# Mutating a nanobody against a DUF4242 domain

The surface covered by this nanobody is a patch of helices and adjoining loops on the DUF4242 domain-containing protein of Mycolicibacterium brumae. Nonpolar side chains lie there among arginines and glutamates. Every structure and outcome below is a model's prediction about the interface, and none is a laboratory measurement.

Target sequence: MTATSYFLVEWYGPELLDRPLDEAVAILDGAASRGTDPVRLMMAVSAPADEVIYGVFAAESGAAVRRVCLSAGCPPDRMVNDIDARVVGAPC

Starting nanobody: DVQLVESGGGLVQPGGSLRLSCAASGRTRGLLIMGWFRQAPGKAREFVVAISRSGDTLDAVSLEGRFTISRDNAKNTVYLQINSLRPEDTAVYYCASYTFLPSGGVDDPEGVKYWGQGTLVTVSS

Computed backbone of the complex, before any changes:
């Protein structure tokens, strides 16, 4: 089984804030589902005051995440590979 | 506000190659993604390839890697190299640019914000 890693993607700009976060998530989930890469969006965070959206992805490689993001029409402005993350207090 | 002008179409033999260009002019500052679609006679426009400003690419799986996109950001121009041409590649090829997060993704023509006029590629057997 290929190891799964986590990736932090950042998207910058005021155009992000014209779209509700739920719609952005749906488009990203759709792109991930249509692709051949095993990529899952785990979390999305909007920080409107900073004009940024963050996404945490689980995937086998950063290249796979970039392809999904491009397919969704939101290529990353920045991506941090192989991050470590913990979800606290949510259904786990 | 943005004009996309394709060039490089023409008549080629099967197995040949062709290089298409698309020059963007006008308010090009927001052109994060550019790409190519094609439309064969009697068919809907179909996605071919896309490229981001940073050089990430996505191609349609059915095209088996025969189509290569590249981008020159200084010239606001994208190029489409088409190799191993087949008669079924005969189509009008359209340059496209997109809104951010287009509904249905980059392979949905409804999400395209600006289209070029098209350039005809004919592959004769």
């Amino acid at each position: 089984m290929t190891a799964t890693s986590y990736f932090l993607v950042e998207w910058y700009g005021p155009e992000l804030l014209d779209r509700p976060l739920d719609e952005a998530v749906a488009i990203l989930d759709g792109a991930a589902s249509r692709g051949t890469d095993p990529v899952r969006l785990m979390m999305a965070v909007s920080a409107p005051a900073d004009e940024v959206i963050y996404g945490v992805f689980a995937a086998e490689s950063g290249a796979a995440v970039r392809r999904v993001c491009l397919s969704a029409g939101c290529p990353p402005d920045r991506m941090v590979n192989d991050i470590d993350a913990r979800v606290v207090g949510a259904p786990c | 506000d943005v004009q996309l002008v394709e060039s490089g179409g023409g008549l080629v033999q099967p197995g040949g190659s062709l290089r298409l260009s698309c020059a963007a002019s006008g308010r090009t500052r927001g052109l994060l993604i550019m790409g190519w679609f094609r439309q064969a006679p009697g068919k809907a426009r179909e996605f071919v390839v896309a490229i981001s400003r940073s050089g990430d690419t996505l191609d349609a799986v059915s095209l088996e890697g025969r189509f290569t996109i590249s981008r020159d950001n200084a010239k606001n121009t994208v190029y489409l190299q088409i190799n191993s041409l087949r008669p079924e590649d005969t189509a009008v090829y359209y340059c496209a640019s997109y809104t951010f997060l287009p509904s249905g993704g980059v392979d949905d023509p409804e999400g395209v914000k600006y289209w070029g006029q098209g350039t005809l590629v004919t592959v004769s057997s």

Numbering is sequential along each chain rather than following an antibody scheme. Target residues are marked as such; all others belong to the binder. Initially, CDR3 lies across target L16, I27 and C74, while CDR1 and CDR2 cover target R66, L70 and P75. Each round is compared with the working design, the best so far.

## Round 1: L to H at position 58, F to L at 100, D to W at 107

In CDR2, L58 rests on target L70 and S71. In CDR3, F100 contacts target W11, E15, L16 and C74, and D107 grazes target R34. The modelled interface deteriorates sharply. No reliable pose emerges, leaving the cause unresolved, and the starting design stays.

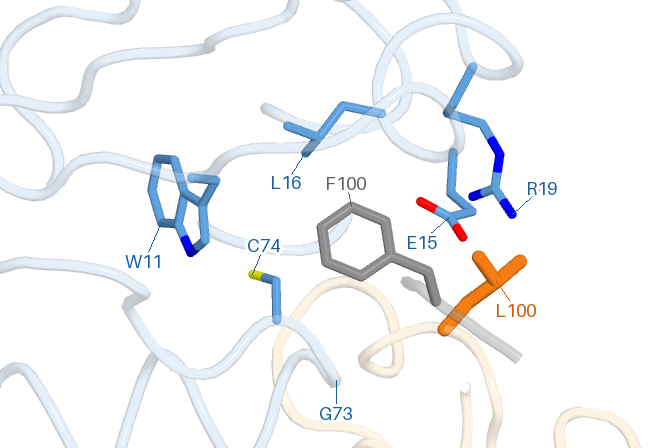
F to L at position 100, overlaid on the earlier pose near target W11, E15 and L16, with the old side chain gray, the new orange and target residues blue. The close-ups each come from a single predicted structure, whose polar contacts are dashed; the description keeps to bonds found in a majority of the models.

## Round 2: S to R at position 52

S52, in CDR2, sits against target P75. This mutation alone is predicted to be strongly deleterious and is discarded. The model cannot place the binder confidently, perhaps because a long, charged side chain does not fit where serine did.

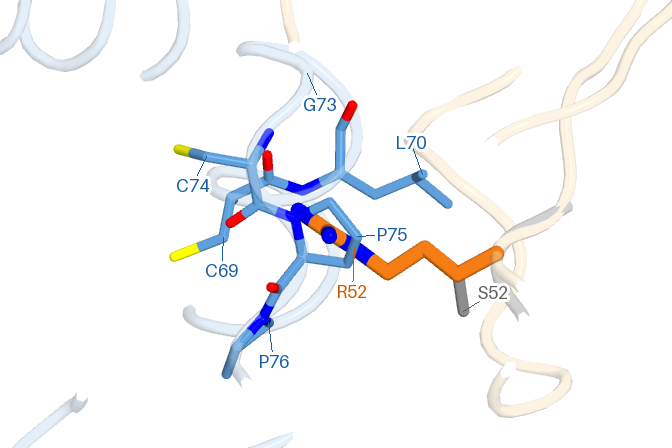
S to R at position 52, overlaid on the earlier pose near target L70, P75 and P76.

## Round 3: G to N at position 30, F to Y at 100, P to V at 102

G30, in CDR1, has no stable contact; F100 reaches target W11, E15, L16 and C74, and P102 lies on target G73. The modelled interface improves, making this the working design.

N30 brushes target E15, and Y100 packs against target G13, E15 and L16. V102 adds a backbone hydrogen bond with target A72, plausibly because valine has the amide hydrogen that proline lacks. L101 gains target L16 but loses its hydrogen bond to target R19. No single mutation can be credited.

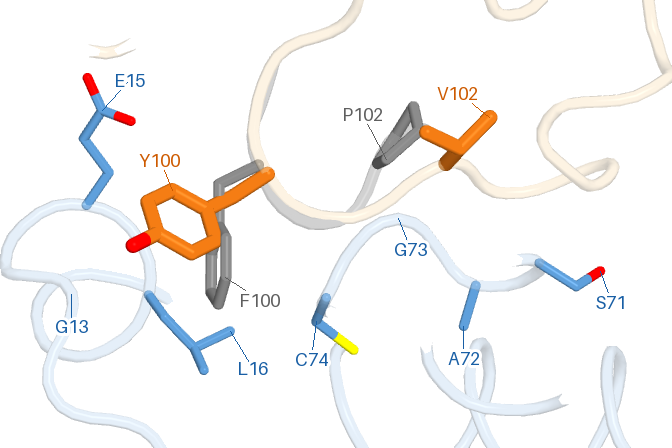
F to Y at position 100 and P to V at 102, with target E15, L16, A72 and G73.

## Round 4: I to L at position 33, L to N at 58, G to S at 104

I33, in CDR1, covers target L70, G73 and P75; L58 covers target R67, L70 and S71; G104 skims target R34. The variant is far less likely to bind, by the model, and is dropped. It has no dependable pose, though lost nonpolar packing at position 58 may contribute.

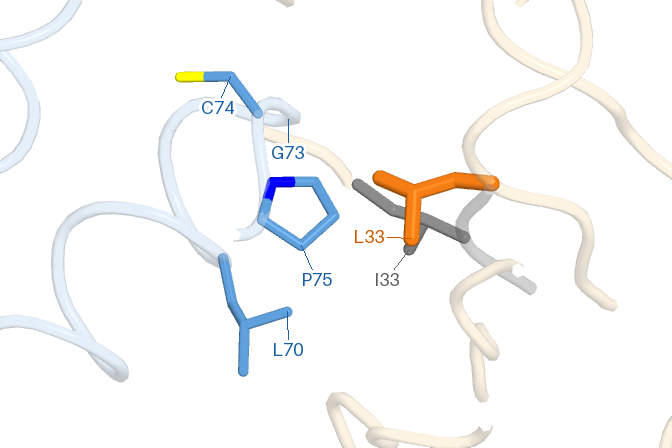
I to L at position 33, with target L70, G73 and P75.

## Round 5: G to N at position 104

G104, in CDR3, only just reaches target R34. The mutation is predicted to be neutral, and glycine stays. Asparagine makes the same marginal contact, suggesting room for a modest side chain but little for it to engage.

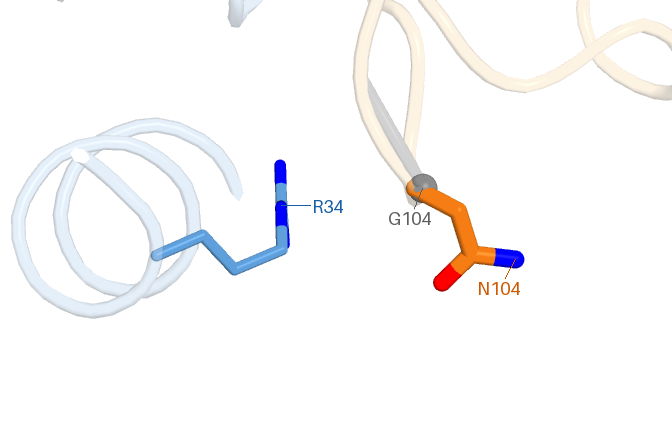
G to N at position 104, with target R34.

## Round 6: L to Y at position 58

L58 lies along target R67, L70 and S71. With tyrosine, the modelled interaction gets weaker, so leucine is retained. Y58 meets the same residues and Y100 gains target C74, so the contacts do not explain the decline.

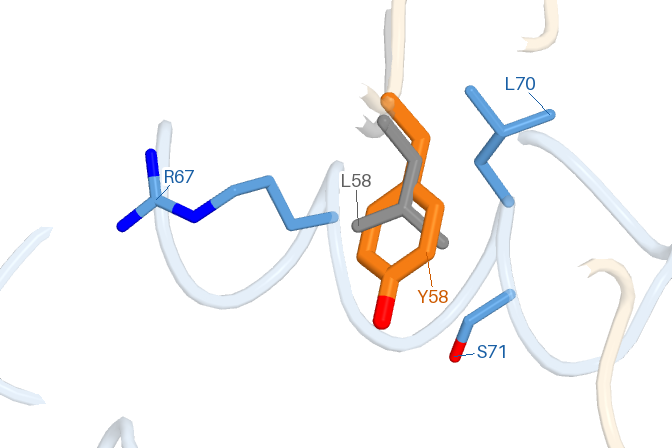
L to Y at position 58, with target R67, L70 and S71.

## Round 7: L to V at position 101, V to W at 102, S to M at 103

L101 nestles among target L16, R19, A24, I27 and C74, with a backbone hydrogen bond to target G73. V102 bonds to target A72, while S103 contacts target I27 and R34. The variant is expected to be a much weaker binder and is set aside.

W102 takes over much of the leucine's pocket and its bond to target G73, leaving V101 and M103 with glancing contacts. The loop appears to slip by one residue, and filling the pocket this way seems not to compensate.

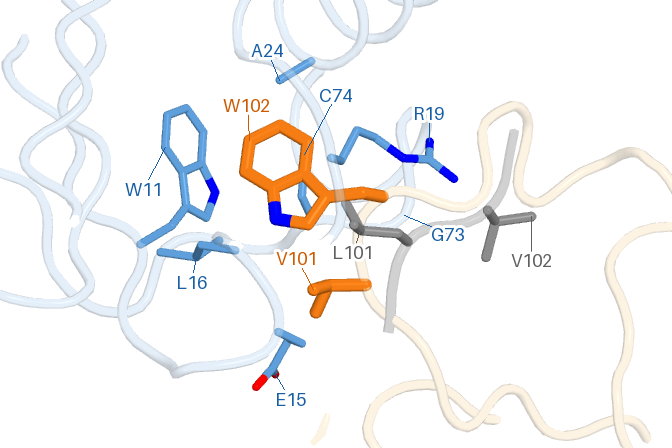
V to W at position 102 and L to V at 101, with the old binder overlaid on the new pose near target W11, L16 and A24.

## Round 8: I to P at position 33, T to S at 99, Y to H at 100, G to P at 105

I33 contacts target L70, G73 and P75, and Y100 target G13, E15 and L16. T99 grazes target G73, and G105 target R34 and S71. Together the mutations are predicted to be highly deleterious, and none is kept. No trustworthy pose results; the new prolines may distort their loops.

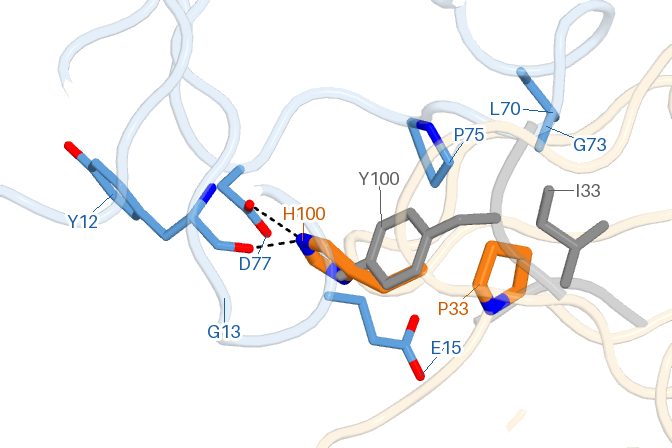
Y to H at position 100 and I to P at 33, with target G13, E15, L70 and P75.

## Round 9: L to F at position 58, Y to N at 100, L to Y at 101, G to V at 105

L58 meets the helix carrying target L70, Y100 lies on target E15 and L16, L101 fills its pocket, and G105 skims target R34 and S71. The modelled interaction gets much weaker, and the working design stands. With no settled pose and three packing residues replaced, the cause cannot be assigned.

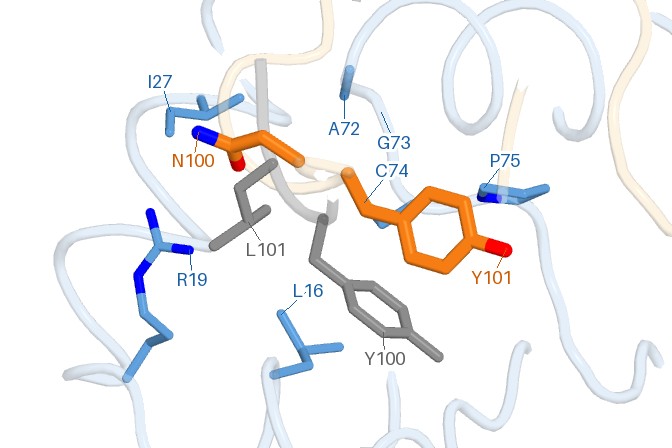
L to Y at position 101 and Y to N at 100, overlaid on the earlier pose near target L16, I27 and C74.

## Round 10: L to S at position 101

L101 contacts target L16, R19, A24, I27 and C74 and bonds to target G73. The serine variant is far less likely to bind, by the model, and is rejected.

S101 merely brushes target A72 and G73, and V102 loses its backbone bond, although Y100 gains target C74. A small polar side chain presumably cannot replace leucine in this largely nonpolar pocket.

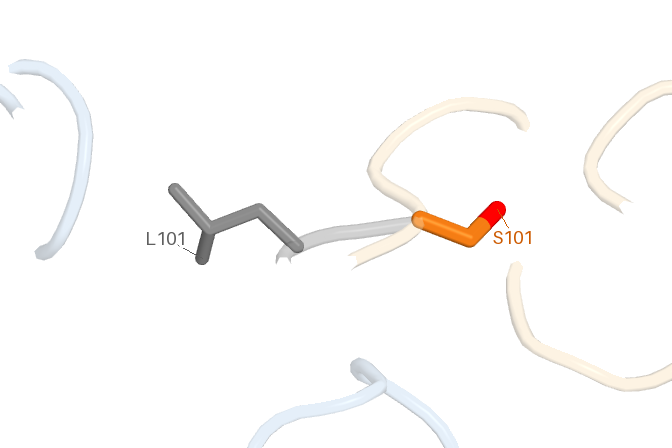
L to S at position 101, with the old binder overlaid on the new pose and no target residue near enough to draw.

## Round 11: I to T at position 33, D to E at 56, L to G at 101, V to I at 106

I33 rests on target L70, G73 and P75, and D56, in CDR2, forms a salt bridge with target R66. L101 occupies its pocket, while V106, in CDR3, packs against and hydrogen-bonds to target S71. The modelled interface deteriorates, and these mutations are not adopted.

E56 preserves the salt bridge and I106 adds target L70, but T33 makes only slight contact. G101 loses the pocket packing yet has backbone bonds to target R19 and G73, which may help explain a milder decline than with serine.

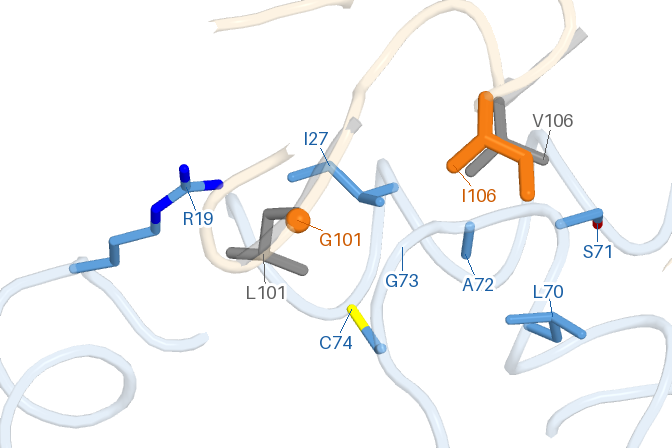
L to G at position 101 and V to I at 106, with target R19, L70, S71 and G73.

## Round 12: L to P at position 32

L32, in CDR1, has no lasting contact with the target. Proline is predicted to be beneficial and enters the working design.

P32 packs against target P75, and Y100 gains a backbone hydrogen bond to target R19. The ring probably supplies a compact nonpolar contact and may also stiffen CDR1.

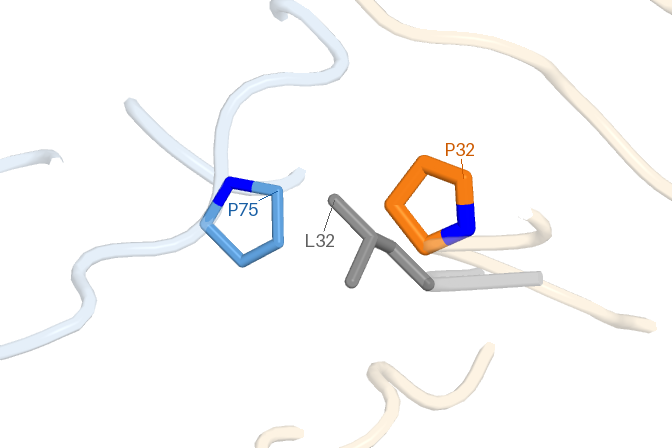
L to P at position 32, with target P75.

## Round 13: N to Y at position 30, Y to D at 100, V to F at 106

N30 now hydrogen-bonds to target E15, Y100 contacts target E15, L16, R19 and C74, and V106 holds target S71. A far weaker binder is expected, so the variant is abandoned. Its pose is uncertain, but aspartate beside target E15 could bring charge repulsion.

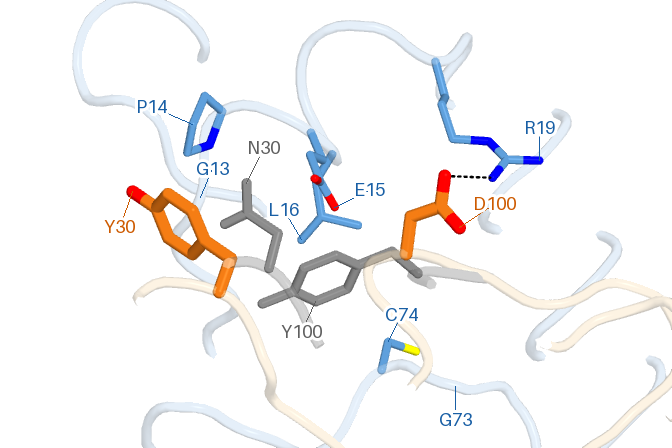
Y to D at position 100 and N to Y at 30, with target E15, L16 and R19.

## Round 14: I to V at position 33

I33 spans target L70, G73 and P75. The modelled interface is essentially unchanged, and isoleucine stays. Valine reaches the same residues, and D56 gains packing on target R66, so isoleucine's extra carbon appears dispensable.

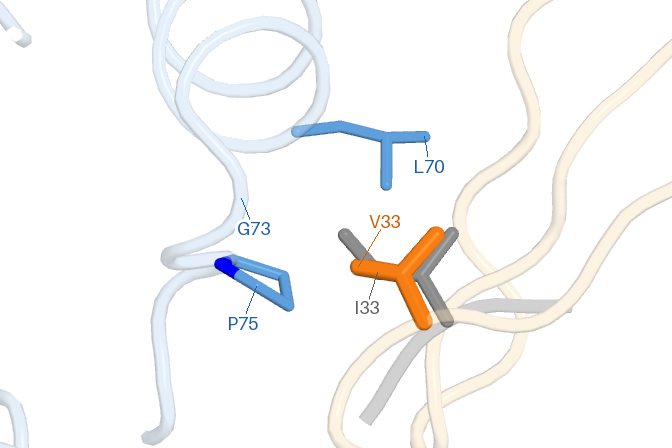
I to V at position 33, with target L70, G73 and P75.

## Round 15: N to G at position 30, I to V at 33, Y to F at 100, V to P at 102

N30 and Y100 both meet target E15, I33 lies on target L70, G73 and P75, and V102 bonds to target A72. The modelled interface deteriorates greatly, and the working design is kept.

Positions 30 and 100 lose target E15, P102 lacks the bond to target A72, and L101 loses target L16 and E23. Since V33 alone is predicted to be neutral, undoing round 3 is the likely cause.

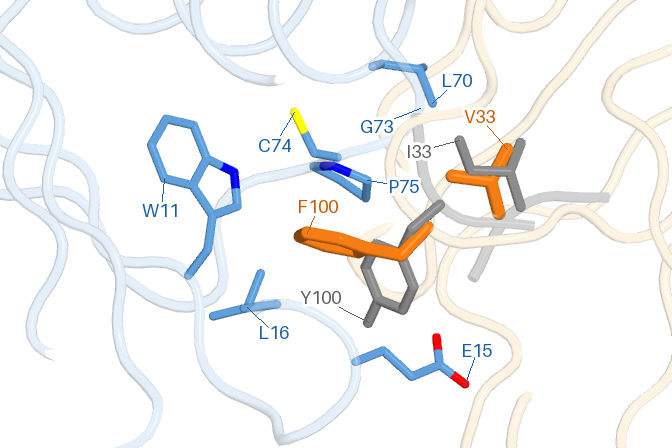
Y to F at position 100 and I to V at 33, with target W11, L16, L70 and P75.

## Round 16: I to N at position 33, S to V at 54, L to Y at 101

I33 covers target L70, G73 and P75, S54 in CDR2 grazes target P76, and L101 sits in its pocket. By the model, binding becomes much less likely, and nothing is carried forward. No convincing pose is found; asparagine may be too polar for its site, or tyrosine ill-shaped for the pocket.

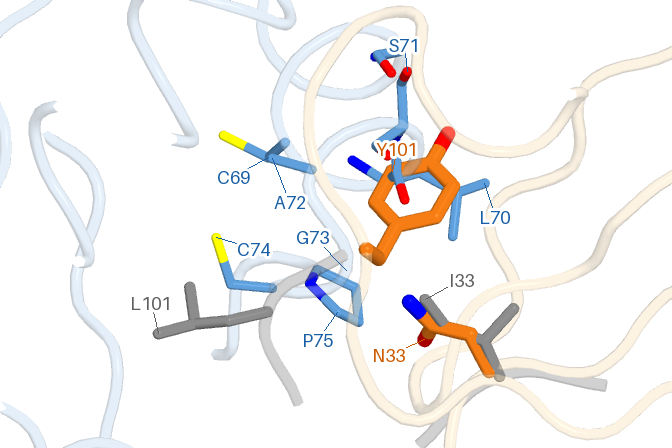
L to Y at position 101 and I to N at 33, overlaid on the earlier pose near target L70, G73 and P75.

## Round 17: N to T at position 30, L to E at 58, Y to W at 100, G to S at 105

N30 and Y100 contact target E15, L58 packs against target R67, L70 and S71, and G105 skims target R34 and S71. This combination is predicted to be severely deleterious and is discarded. Without a reliable pose, charge against target L70 and extra bulk at position 100 remain only possible causes.

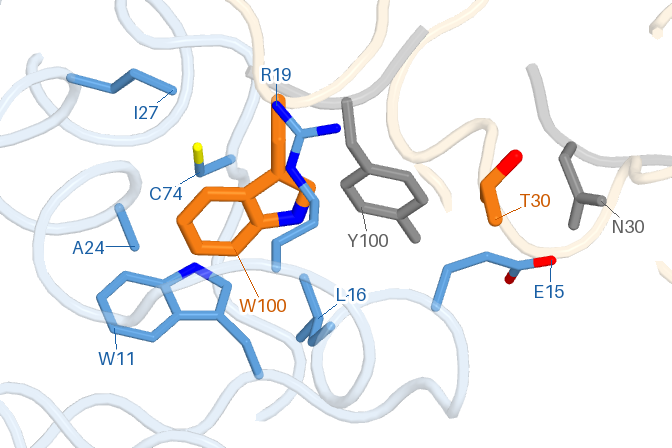
Y to W at position 100 and N to T at 30, with target W11, E15 and L16.

## Round 18: R to S at position 29, I to V at 33, T to I at 99, S to P at 103

R29, in CDR1, has no consistent contact, I33 meets target L70, G73 and P75, and T99 brushes target G73. S103 packs against target I27, its backbone bonding to target R34. The modelled interaction gets stronger, and this becomes the working design.

S29 grazes target E15, V33 keeps target L70 and P75, and I99 and P103 retain their predecessors' contacts. N30 loses its hydrogen bond. The contacts do not account for the gain, though proline may steady CDR3.

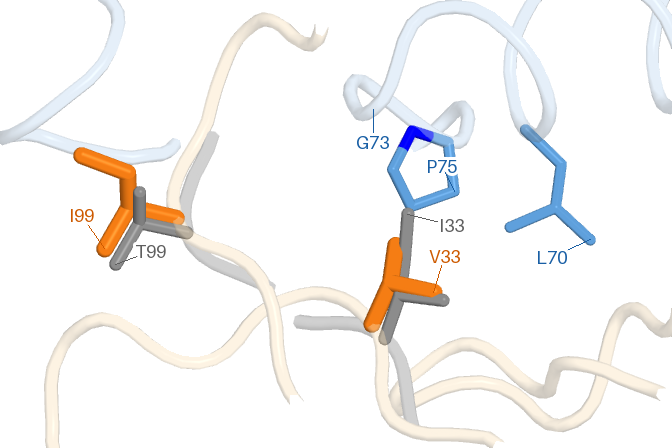
I to V at position 33 and T to I at 99, with target L70, G73 and P75.

## Round 19: Y to P at position 100, L to V at 101, G to W at 104

Y100 spans target G13, E15, L16 and C74, L101 fills its pocket, and the G104 backbone bonds to target R34. The variant is expected to be a much weaker binder and is not kept.

P100 retains only target E15, and V101 only target L16, R19 and I27. Backbone bonds to target R19, R34 and G73 disappear, suggesting a poorly seated loop.

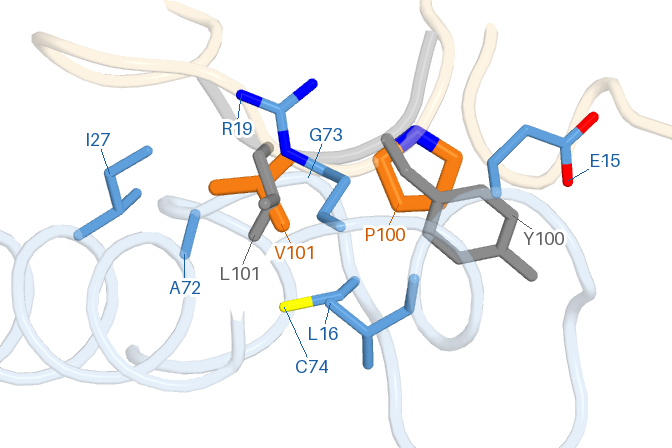
L to V at position 101 and Y to P at 100, with target E15, L16, R19 and I27.

## The resulting design

The best design combines rounds 3, 12 and 18. It has a confidently modelled interface and is predicted to be far more likely to bind than the starting nanobody.

Final sequence: DVQLVESGGGLVQPGGSLRLSCAASGRTSNLPVMGWFRQAPGKAREFVVAISRSGDTLDAVSLEGRFTISRDNAKNTVYLQINSLRPEDTAVYYCASYIYLVPGGVDDPEGVKYWGQGTLVTVSS

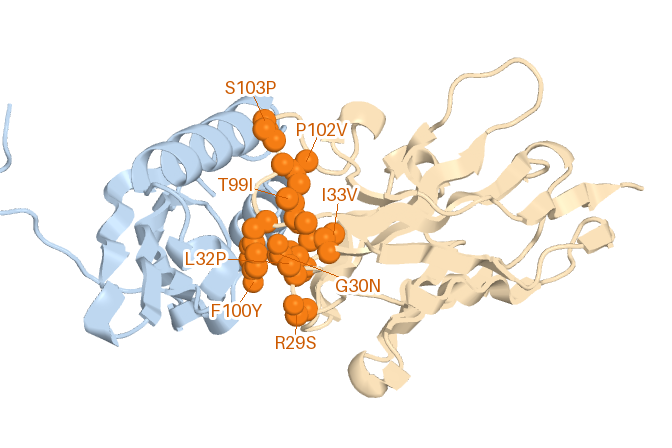
The final complex, with the target pale blue, the binder pale orange and side chains differing from the start as orange spheres.

## What the target asks of a binder

The predictions favor an interface centred on CDR3, with leucine at position 101 in the pocket lined by target L16, A24, I27 and C74. Beside it, they favor tyrosine at 100 against target E15 and L16, and a residue at 102 able to bond to the target A72 backbone, although both arrive together with N30 and neither is tested alone. The backbones of P103 and G104 engage target R34, and that of V106 target S71.

Around target L70 and P75, the model prefers compact nonpolar side chains: proline at 32, valine or isoleucine at 33, and leucine at 58. Position 52 stays small, and an acidic residue at 56 pairs with target R66.

The clearest mutations to avoid, each predicted to be deleterious alone, are arginine at 52, serine at 101 and, less severely, tyrosine at 58. Every variant replacing L101 or Y100 also fares worse in the model, though nearly all carry other mutations too.